Student: The target is a cold-shock protein from Alphaproteobacteria, and the binder is a nanobody.
Target sequence: MPIGKVKFFNIDKGYGFIAPEDGGNDSFVHISAVERAGMTTLQTDQRVSYDIENDQRGKASAVNLQSV
Starting binder sequence: QVQLVETGGGLVQAGGSLRLSCAASGRLFRYYAMAWFRQAPGTEREFVALIKADGTIYYADSVKGRFVISRDNDKNMAYLQMNSLKSEDTAIYYCGADTAEPGEILTGPDEYAYWGQGTQVTVSS

A model of the two together, with the target as the first chain:
């Protein structure tokens, strides 16, 4: 289960990016995944665990977020 | 989780106009890209128009200048105003929704996770 730090989250636009601690590519995160996790927003530098979900076009996004 | 219901389909004469509506569920509607697709018998589902959460709009070439997509985030509605209708516009019209990254244009039907049941539009000569 990847661990990363929130790079930023823009609540007005409803998205942000998570930088993985192991140095891979940043992961897109949509507010729908944040609210599904029981949160209202994410804070810069917040540590989260997450899964990477690929959609049918192969695009990856962060899901199953938990604060760590 | 988004549930979508299309309304407004019907029979219309060529040259006429029709407005389709897509009612969406959920508090996060304003953060989703909304699109219209259509499918005529014997064909694949074809992209018509897209309106993203940030206001970006994109049209298929076949409908540019005739169709206008819009949304009302307060009412959780997306709309497709169809003007100057032609017989080739006859199809079942579907409303679709999904998330989109900045700069992303979603024109393939496999790029949308949420769909309505469709509404029939028939254009007679």
């Amino acid at each position: 289960m990847p661990i990363g730090k929130v790079k930023f989250f823009n609540i007005d636009k409803g998205y942000g990016f998570i930088a993985p601690e192991d140095g891979g590519n940043d992961s897109f995160v949509h507010i729908s995944a944040v609210e599904r996790a029981g949160m209202t927003t994410l804070q810069t530098d917040q540590r989260v665990s997450y899964d990477i979900e690929n959609d049918q076009r192969g695009k990856a996004s962060a899901v199953n977020l938990q604060s760590v | 989780q988004v549930q979508l219901v299309e309304t407004g389909g019907g029979l219309v004469q060529a040259g006429g106009s029709l407005r389709l509506s897509c009612a969406a569920s959920g508090r996060l509607f304003r953060y989703y890209a909304m699109a219209w697709f259509r499918q005529a018998p014997g064909t694949e589902r074809e992209f018509v128009a897209l309106i993203k959460a940030d206001g970006t709009i994109y049209y298929a070439d076949s409908v540019k200048g005739r169709f206008v997509i819009s949304r009302d985030n307060d009412k959780n509605m997306a709309y497709l105003q169809m003007n100057s209708l032609k017989s080739e516009d006859t199809a079942i019209y579907y409303c679709g929704a999904d998330t989109a990254e900045p700069g992303e244009i979603l024109t393939g039907p496999d790029e949308y996770a949420y769909w309505g049941q469709g509404t029939q539009v028939t254009v007679s000569s």
Both the structures and the effects we discuss are computed, not measured: each effect rests on a structure prediction model's score for the interface. Would you tell me where the D98H/E104D variant, with both mutations in CDR3, stands relative to the incumbent, meaning the best design so far, in terms of binding the target?

Tutor: Ahead of it, by prediction, so D98H and E104D are both carried forward. In the starting design, the binder's E104 forms salt bridges with the target's R57 and K59. D104 keeps both, although it now sits close to the target's D55, a like charge. Position 98 has no steady contact with the target before or after. The salt bridges survive because aspartate is also acidic, but the contacts don't show where the gain comes from, or which mutation brings it.

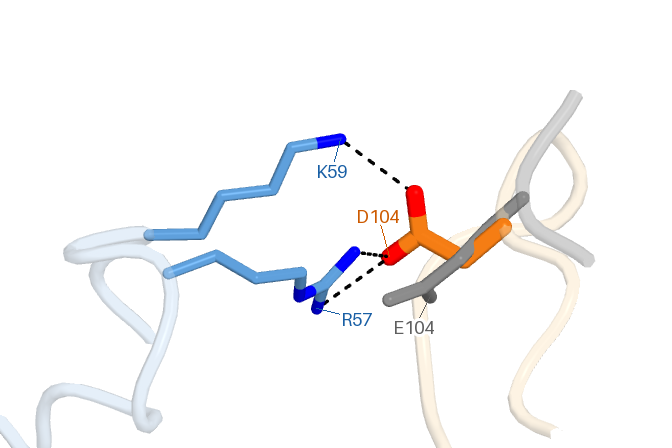
The E104D mutation near target residues R57 and K59, with the old side chain in gray, the new one in orange and the target's residues in blue. Dashes in these pictures mark polar contacts in a single prediction; some don't hold up in repeat predictions, and the text doesn't count them.

Student: Tell me what Y31V/E101R/L106F does to affinity for the target. Y31 is in CDR1 and the other two are in CDR3.

Tutor: It lowers it, and by a large margin in the prediction, so the incumbent stays. There, the binder's Y31 packs on the target's K13, G14 and I31, and its side chain hydrogen-bonds to the backbone of I11. E101 lies against F17 and F28, and L106 against R57. With all three changed, the model no longer settles on a binding pose. Valine has neither the ring nor the hydroxyl of tyrosine, which may be part of the trouble, but three mutations at once can't be told apart.

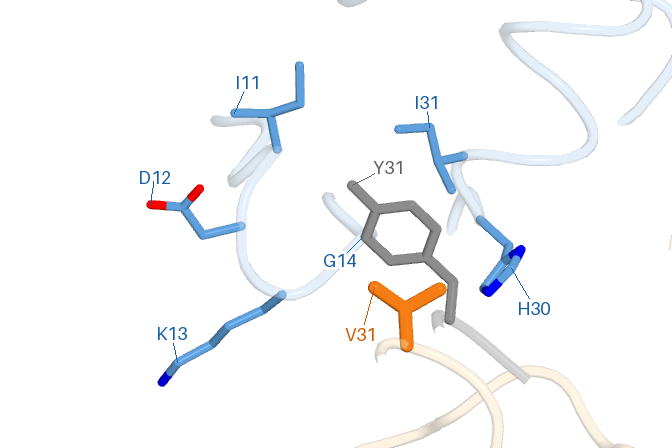
The Y31V mutation near target residues I11, D12, K13, G14, H30 and I31.

Student: Would the R27D/E101D/D104F variant hurt the binder's grip on the target? That is one mutation in CDR1 and two in CDR3.

Tutor: Yes, it is predicted to weaken binding severely, and the incumbent is kept. The binder's R27 holds a salt bridge with the target's E35, while D104 pairs with R57 and K59. Again no dependable pose comes out. A likely reason is charge: D27 would put an acid opposite an acid, and F104 has no charge to offer two basic residues. How the blame divides, E101D included, remains open.

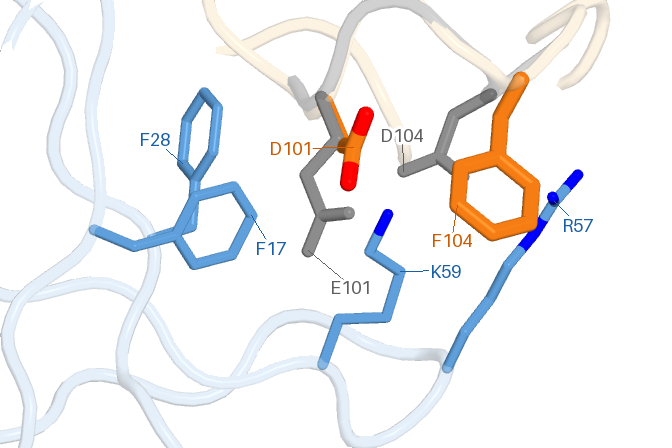
The D104F and E101D mutations near target residues F17, F28, R57 and K59.

Student: True or false: L28D, a single mutation in CDR1, would boost the binder's affinity for the target.

Tutor: False; the modelled affinity drops sharply, and the incumbent stands. The binder's L28 nestles against the target's I31, S32 and E35. With aspartate there, the predicted complex loses its defined pose. Because nothing else changes, this loss belongs to L28D itself. The probable cause is that a charged side chain suits I31 poorly and shares its negative charge with E35.

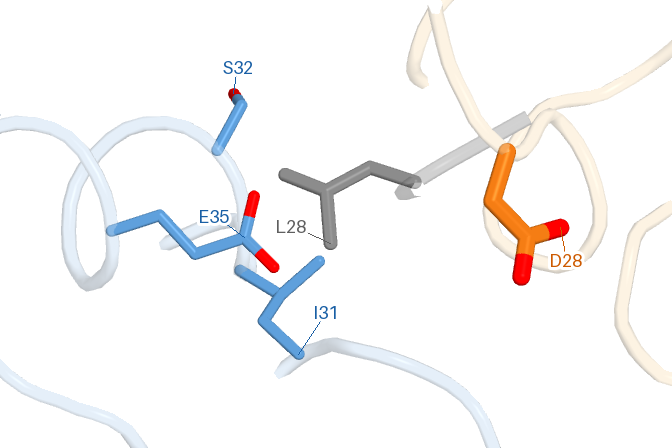
The L28D mutation near target residues I31, S32 and E35.

Student: Hypothetically, would L28W/Y31F, both in CDR1, make this binder worse at binding the target or better?

Tutor: Worse, and by a lot, according to the prediction; neither mutation is kept. L28 has the same three neighbors as before, and Y31 has its packing and its side-chain hydrogen bond to I11's backbone. The variant gives no trustworthy pose. Tryptophan may simply be too large for leucine's place, while phenylalanine gives up the hydroxyl. This pair alone can't say which matters.

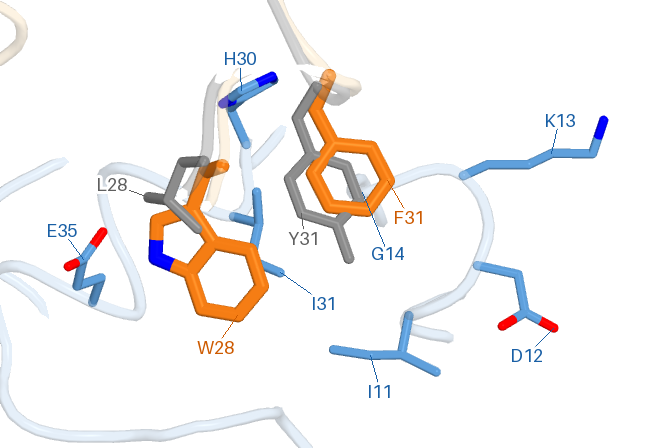
The Y31F and L28W mutations near target residues I11, D12, K13, G14, H30, I31 and E35.

Student: Would the R27S/Y31N/D104S variant bind the target less well than the incumbent? It touches two CDR1 positions and one in CDR3.

Tutor: Yes, far less well in the prediction, so the incumbent is unchanged. R27 and D104 supply the salt bridges, to the target's E35 and to its R57 and K59, and Y31 supplies the ring against K13, G14 and I31. After the changes, the model can't place the binder with confidence. Serine is uncharged, so both sets of salt bridges become impossible, which probably contributes. Y31N's own share is unknown.

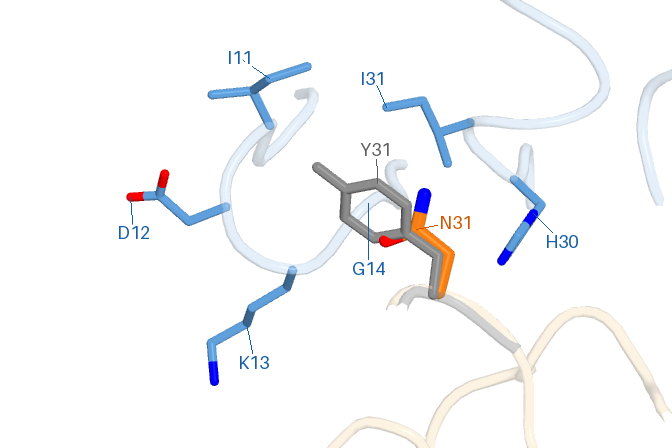
The Y31N mutation, laid onto the earlier design's pose, near target residues I11, D12, K13, G14, H30 and I31.

Student: Where does the Y31E/L106W variant, with one mutation in CDR1 and one in CDR3, stand relative to the incumbent in terms of binding the target?

Tutor: Well behind it, by prediction, and the incumbent remains. Y31 does the packing and hydrogen bonding already described, and L106 rests on the target's R57. No reliable pose survives the swap. Glutamate replaces an aromatic ring with a charged chain, so the packing on G14 and I31 would plausibly suffer, even with the basic K13 nearby. L106W could also be at fault.

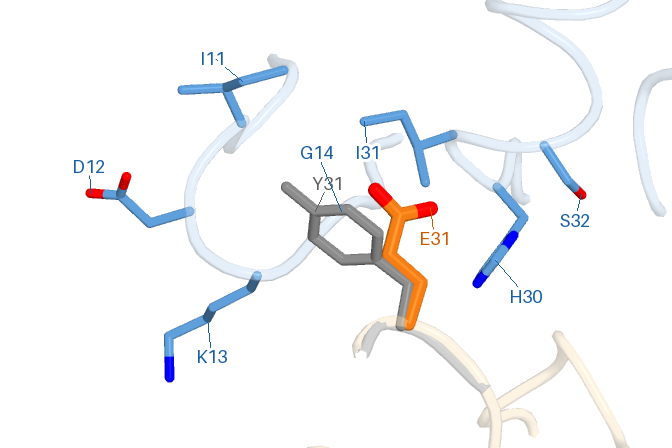
The Y31E mutation, laid onto the earlier design's pose, near target residues I11, D12, K13, G14, H30, I31 and S32.

Student: What does R27S/Y32V/D104H do to affinity for the target? Positions 27 and 32 are in CDR1, and 104 is in CDR3.

Tutor: It lowers the predicted affinity dramatically, and nothing is carried forward. R27 and D104 are the salt-bridge residues; Y32 only grazes the target's S32 in this incumbent. The variant's pose is lost. Histidine can't stand in for aspartate's negative charge beside R57 and K59, and serine can't answer E35, so lost charge pairing is a fair suspicion. The three effects aren't separated.

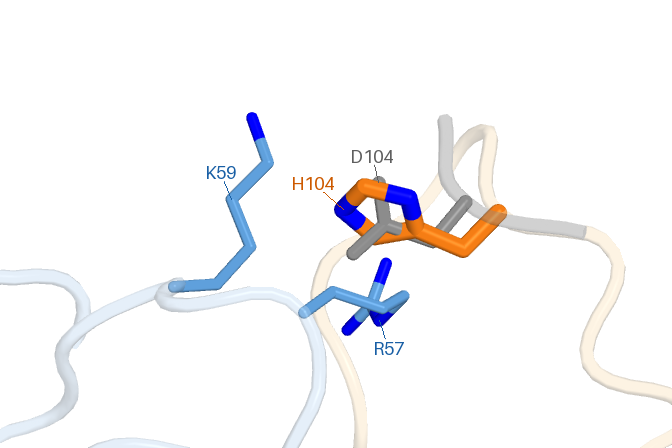
The D104H mutation near target residues R57 and K59.

Student: Would the Y31F/A33L/T99A variant hurt the binder's grip on the target? The first two are in CDR1, the third in CDR3.

Tutor: No, it is predicted to improve it greatly, and all three mutations join the incumbent. F31 still packs on the target's K13, G14 and I31, and its backbone still hydrogen-bonds to H30; only the side-chain bond to I11's backbone is gone. A99 packs on H30 as T99 did, and position 33 has no steady contact either way. Perhaps the ring matters more here than the hydroxyl. The gain belongs to the trio, though, and Y31F also appeared in the failed pair with L28W.

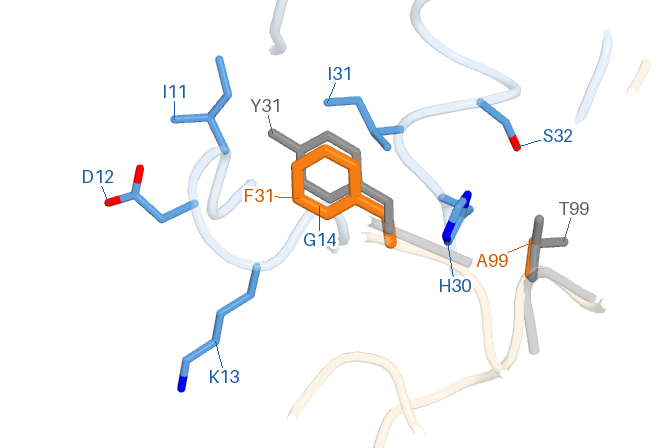
The Y31F and T99A mutations near target residues I11, D12, K13, G14, H30, I31 and S32.

Student: True or false: E111G, a lone CDR3 mutation, would boost the binder's affinity for the target.

Tutor: False; the predicted affinity goes down, and the incumbent keeps E111. That glutamate packs on the target's R57. G111 merely skims D55, and the binder's D104 also loses its salt bridge with K59. Glycine has no side chain to lay against R57, which likely explains some of the loss. With only one mutation, the effect is E111G's own.

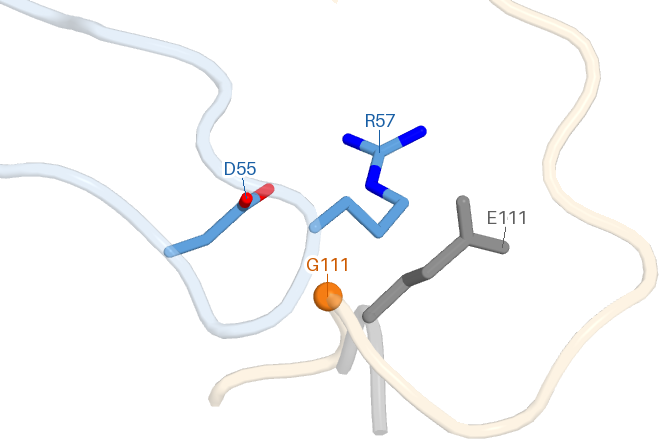
The E111G mutation near target residues D55 and R57.

Student: Hypothetically, would R27Y/Y32L/A99V, two CDR1 mutations and one in CDR3, make this binder worse at binding the target or better?

Tutor: Worse, by a wide margin in the model, so the incumbent holds. Its R27 bridges to the target's E35, while Y32 and A99 both pack on H30. The variant yields no convincing pose. Tyrosine at 27 can't form that salt bridge, and leucine at 32 has no ring to set against H30; either could matter, as could A99V.

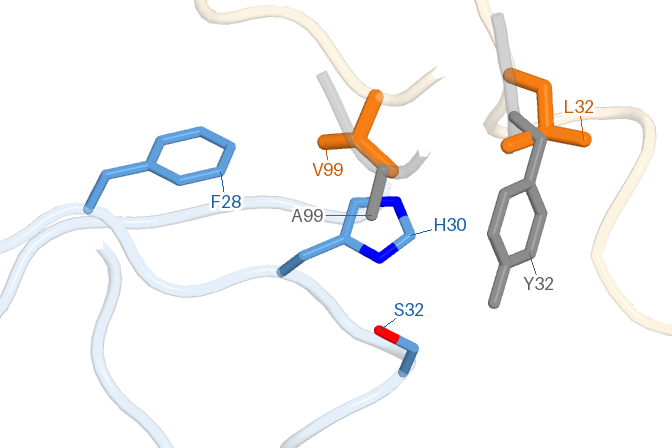
The A99V and Y32L mutations near target residues F28, H30 and S32.

Student: Would the K52R variant, changed only in CDR2, bind the target less well than the incumbent?

Tutor: No, it is expected to bind better, and K52R is carried forward. Neither K52 nor R52 has a steady contact with the target, and both are positively charged. The contacts therefore don't explain the gain, and it is safer to leave it unexplained.

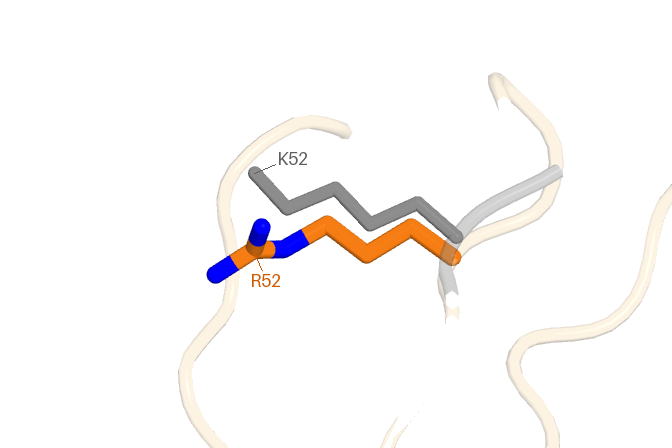
The K52R mutation, with no target residue close enough to be drawn.

Student: Where does the A99N/E101W variant, both mutations in CDR3, stand relative to the incumbent?

Tutor: Far behind it in the prediction, and the incumbent stays. Yet this time the pose holds and the contacts grow. N99 still packs on the target's H30 and adds a hydrogen bond to S32. W101 reaches F17, F28 and K59, where E101 packed on F28 alone, and the binder's P102 gains F28. Losing E101's negative charge near basic K59 might cost something, but the contact list doesn't account for so large a drop. More contacts need not mean a better predicted binder.

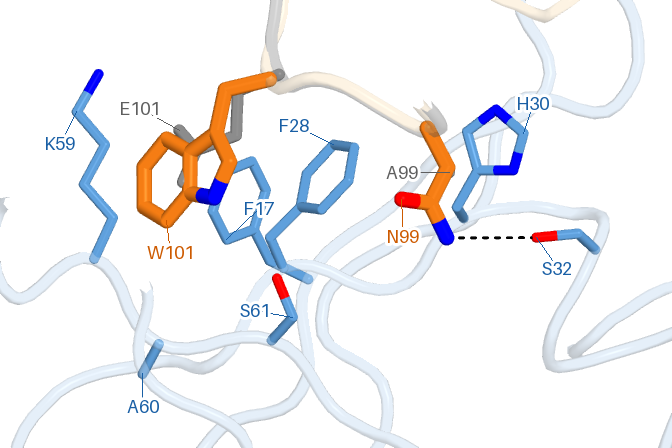
The E101W and A99N mutations near target residues F17, F28, H30, S32, K59, A60 and S61.

Student: What does L28T/E111D, one mutation in CDR1 and one in CDR3, do to affinity for the target?

Tutor: It lowers it, by prediction, though the pose survives; the incumbent is kept. T28 still packs on the target's I31 and E35 but lets go of S32, which the binder's Y32 now touches. E111 sat near D55, a like charge, whereas D111 just brushes Q56 and R57. Threonine is smaller and more polar than leucine, so weaker packing is a reasonable guess. E111D may share the blame.

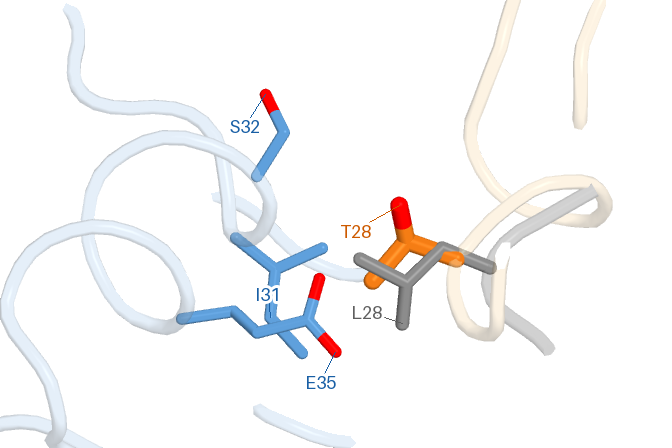
The L28T mutation near target residues I31, S32 and E35.

Student: Would the R30Y/F31I/E111Y variant, with two mutations in CDR1 and one in CDR3, hurt the binder's grip on the target?

Tutor: Yes, the model expects much weaker binding, and the incumbent is untouched. F31 packs on the target's K13, G14 and I31, E111 lies near D55, and R30 has no steady contact. The variant's pose falls apart. Isoleucine is greasy but not aromatic, so the missing ring is one candidate; R30Y and E111Y can't be cleared.

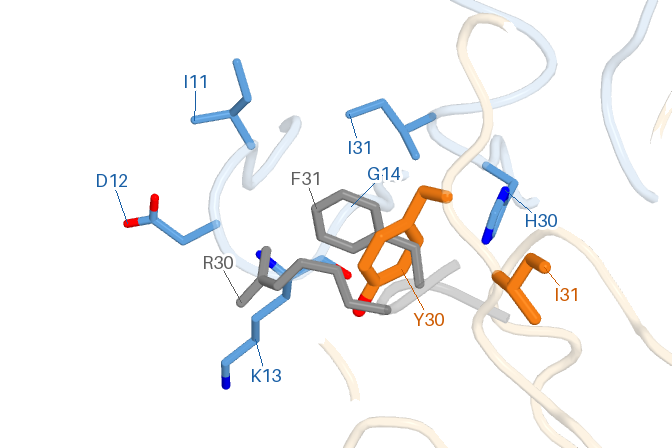
The F31I and R30Y mutations, laid onto the earlier design's pose, near target residues I11, D12, K13, G14, H30 and I31.

Student: True or false: L106P, a single CDR3 mutation, would boost the binder's affinity for the target.

Tutor: False; the predicted affinity stays about level, so the incumbent keeps L106. That leucine only brushes the target's R57, and P106 has no steady contact at all. The binder's D104 now sits close to D55, a like charge. Probably little changes because there was little contact to lose.

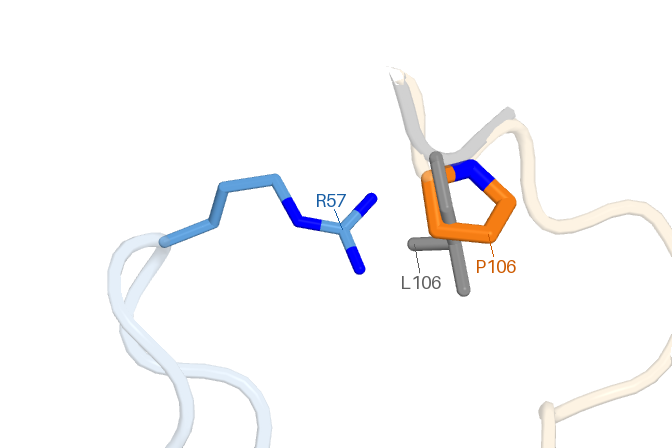
The L106P mutation near target residue R57.

Student: Which design is best overall, then?

Tutor: The K52R variant, which also carries D98H, E104D, Y31F, A33L and T99A. It is predicted to be far better than the start.
Final binder sequence: QVQLVETGGGLVQAGGSLRLSCAASGRLFRFYLMAWFRQAPGTEREFVALIRADGTIYYADSVKGRFVISRDNDKNMAYLQMNSLKSEDTAIYYCGAHAAEPGDILTGPDEYAYWGQGTQVTVSS

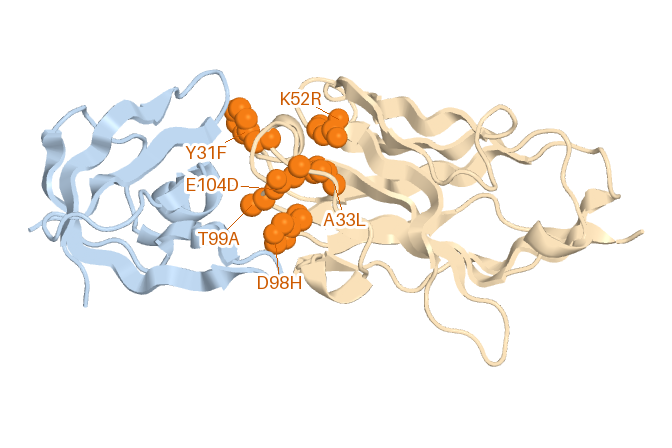
The whole final complex, with the target in pale blue, the binder in pale orange and the side chains that differ from the start as orange spheres.

Student: What does this target want from a binder?

Tutor: The predictions favor matching its charges and its greasy patch together. At 28, they favor leucine against I31, S32 and E35: aspartate fails alone, and tryptophan and threonine sit in losing pairs. At 31, they favor an aromatic ring over K13, G14 and I31; phenylalanine serves in the best design, while valine, asparagine, glutamate and isoleucine appear only in losing variants.

For charge, keep a basic residue at 27 facing E35 and an acid at 104 facing R57 and K59. Every replacement that drops those charges loses, though always in company. Keep glutamate at 111, since glycine there is worse on its own. At 101, glutamate is the safer choice, as arginine, aspartate and tryptophan all come in losing combinations.

Tyrosine at 32 and a small alanine at 99 suit H30, with less certainty. P102 packs on Y15 but was never varied. Position 106 looks tolerant of proline, and arginine at 52 is predicted to help for reasons the contacts don't reveal. Above all, avoid acids facing E35, uncharged side chains facing R57 and K59, and the assumption that added contacts mean stronger predicted binding.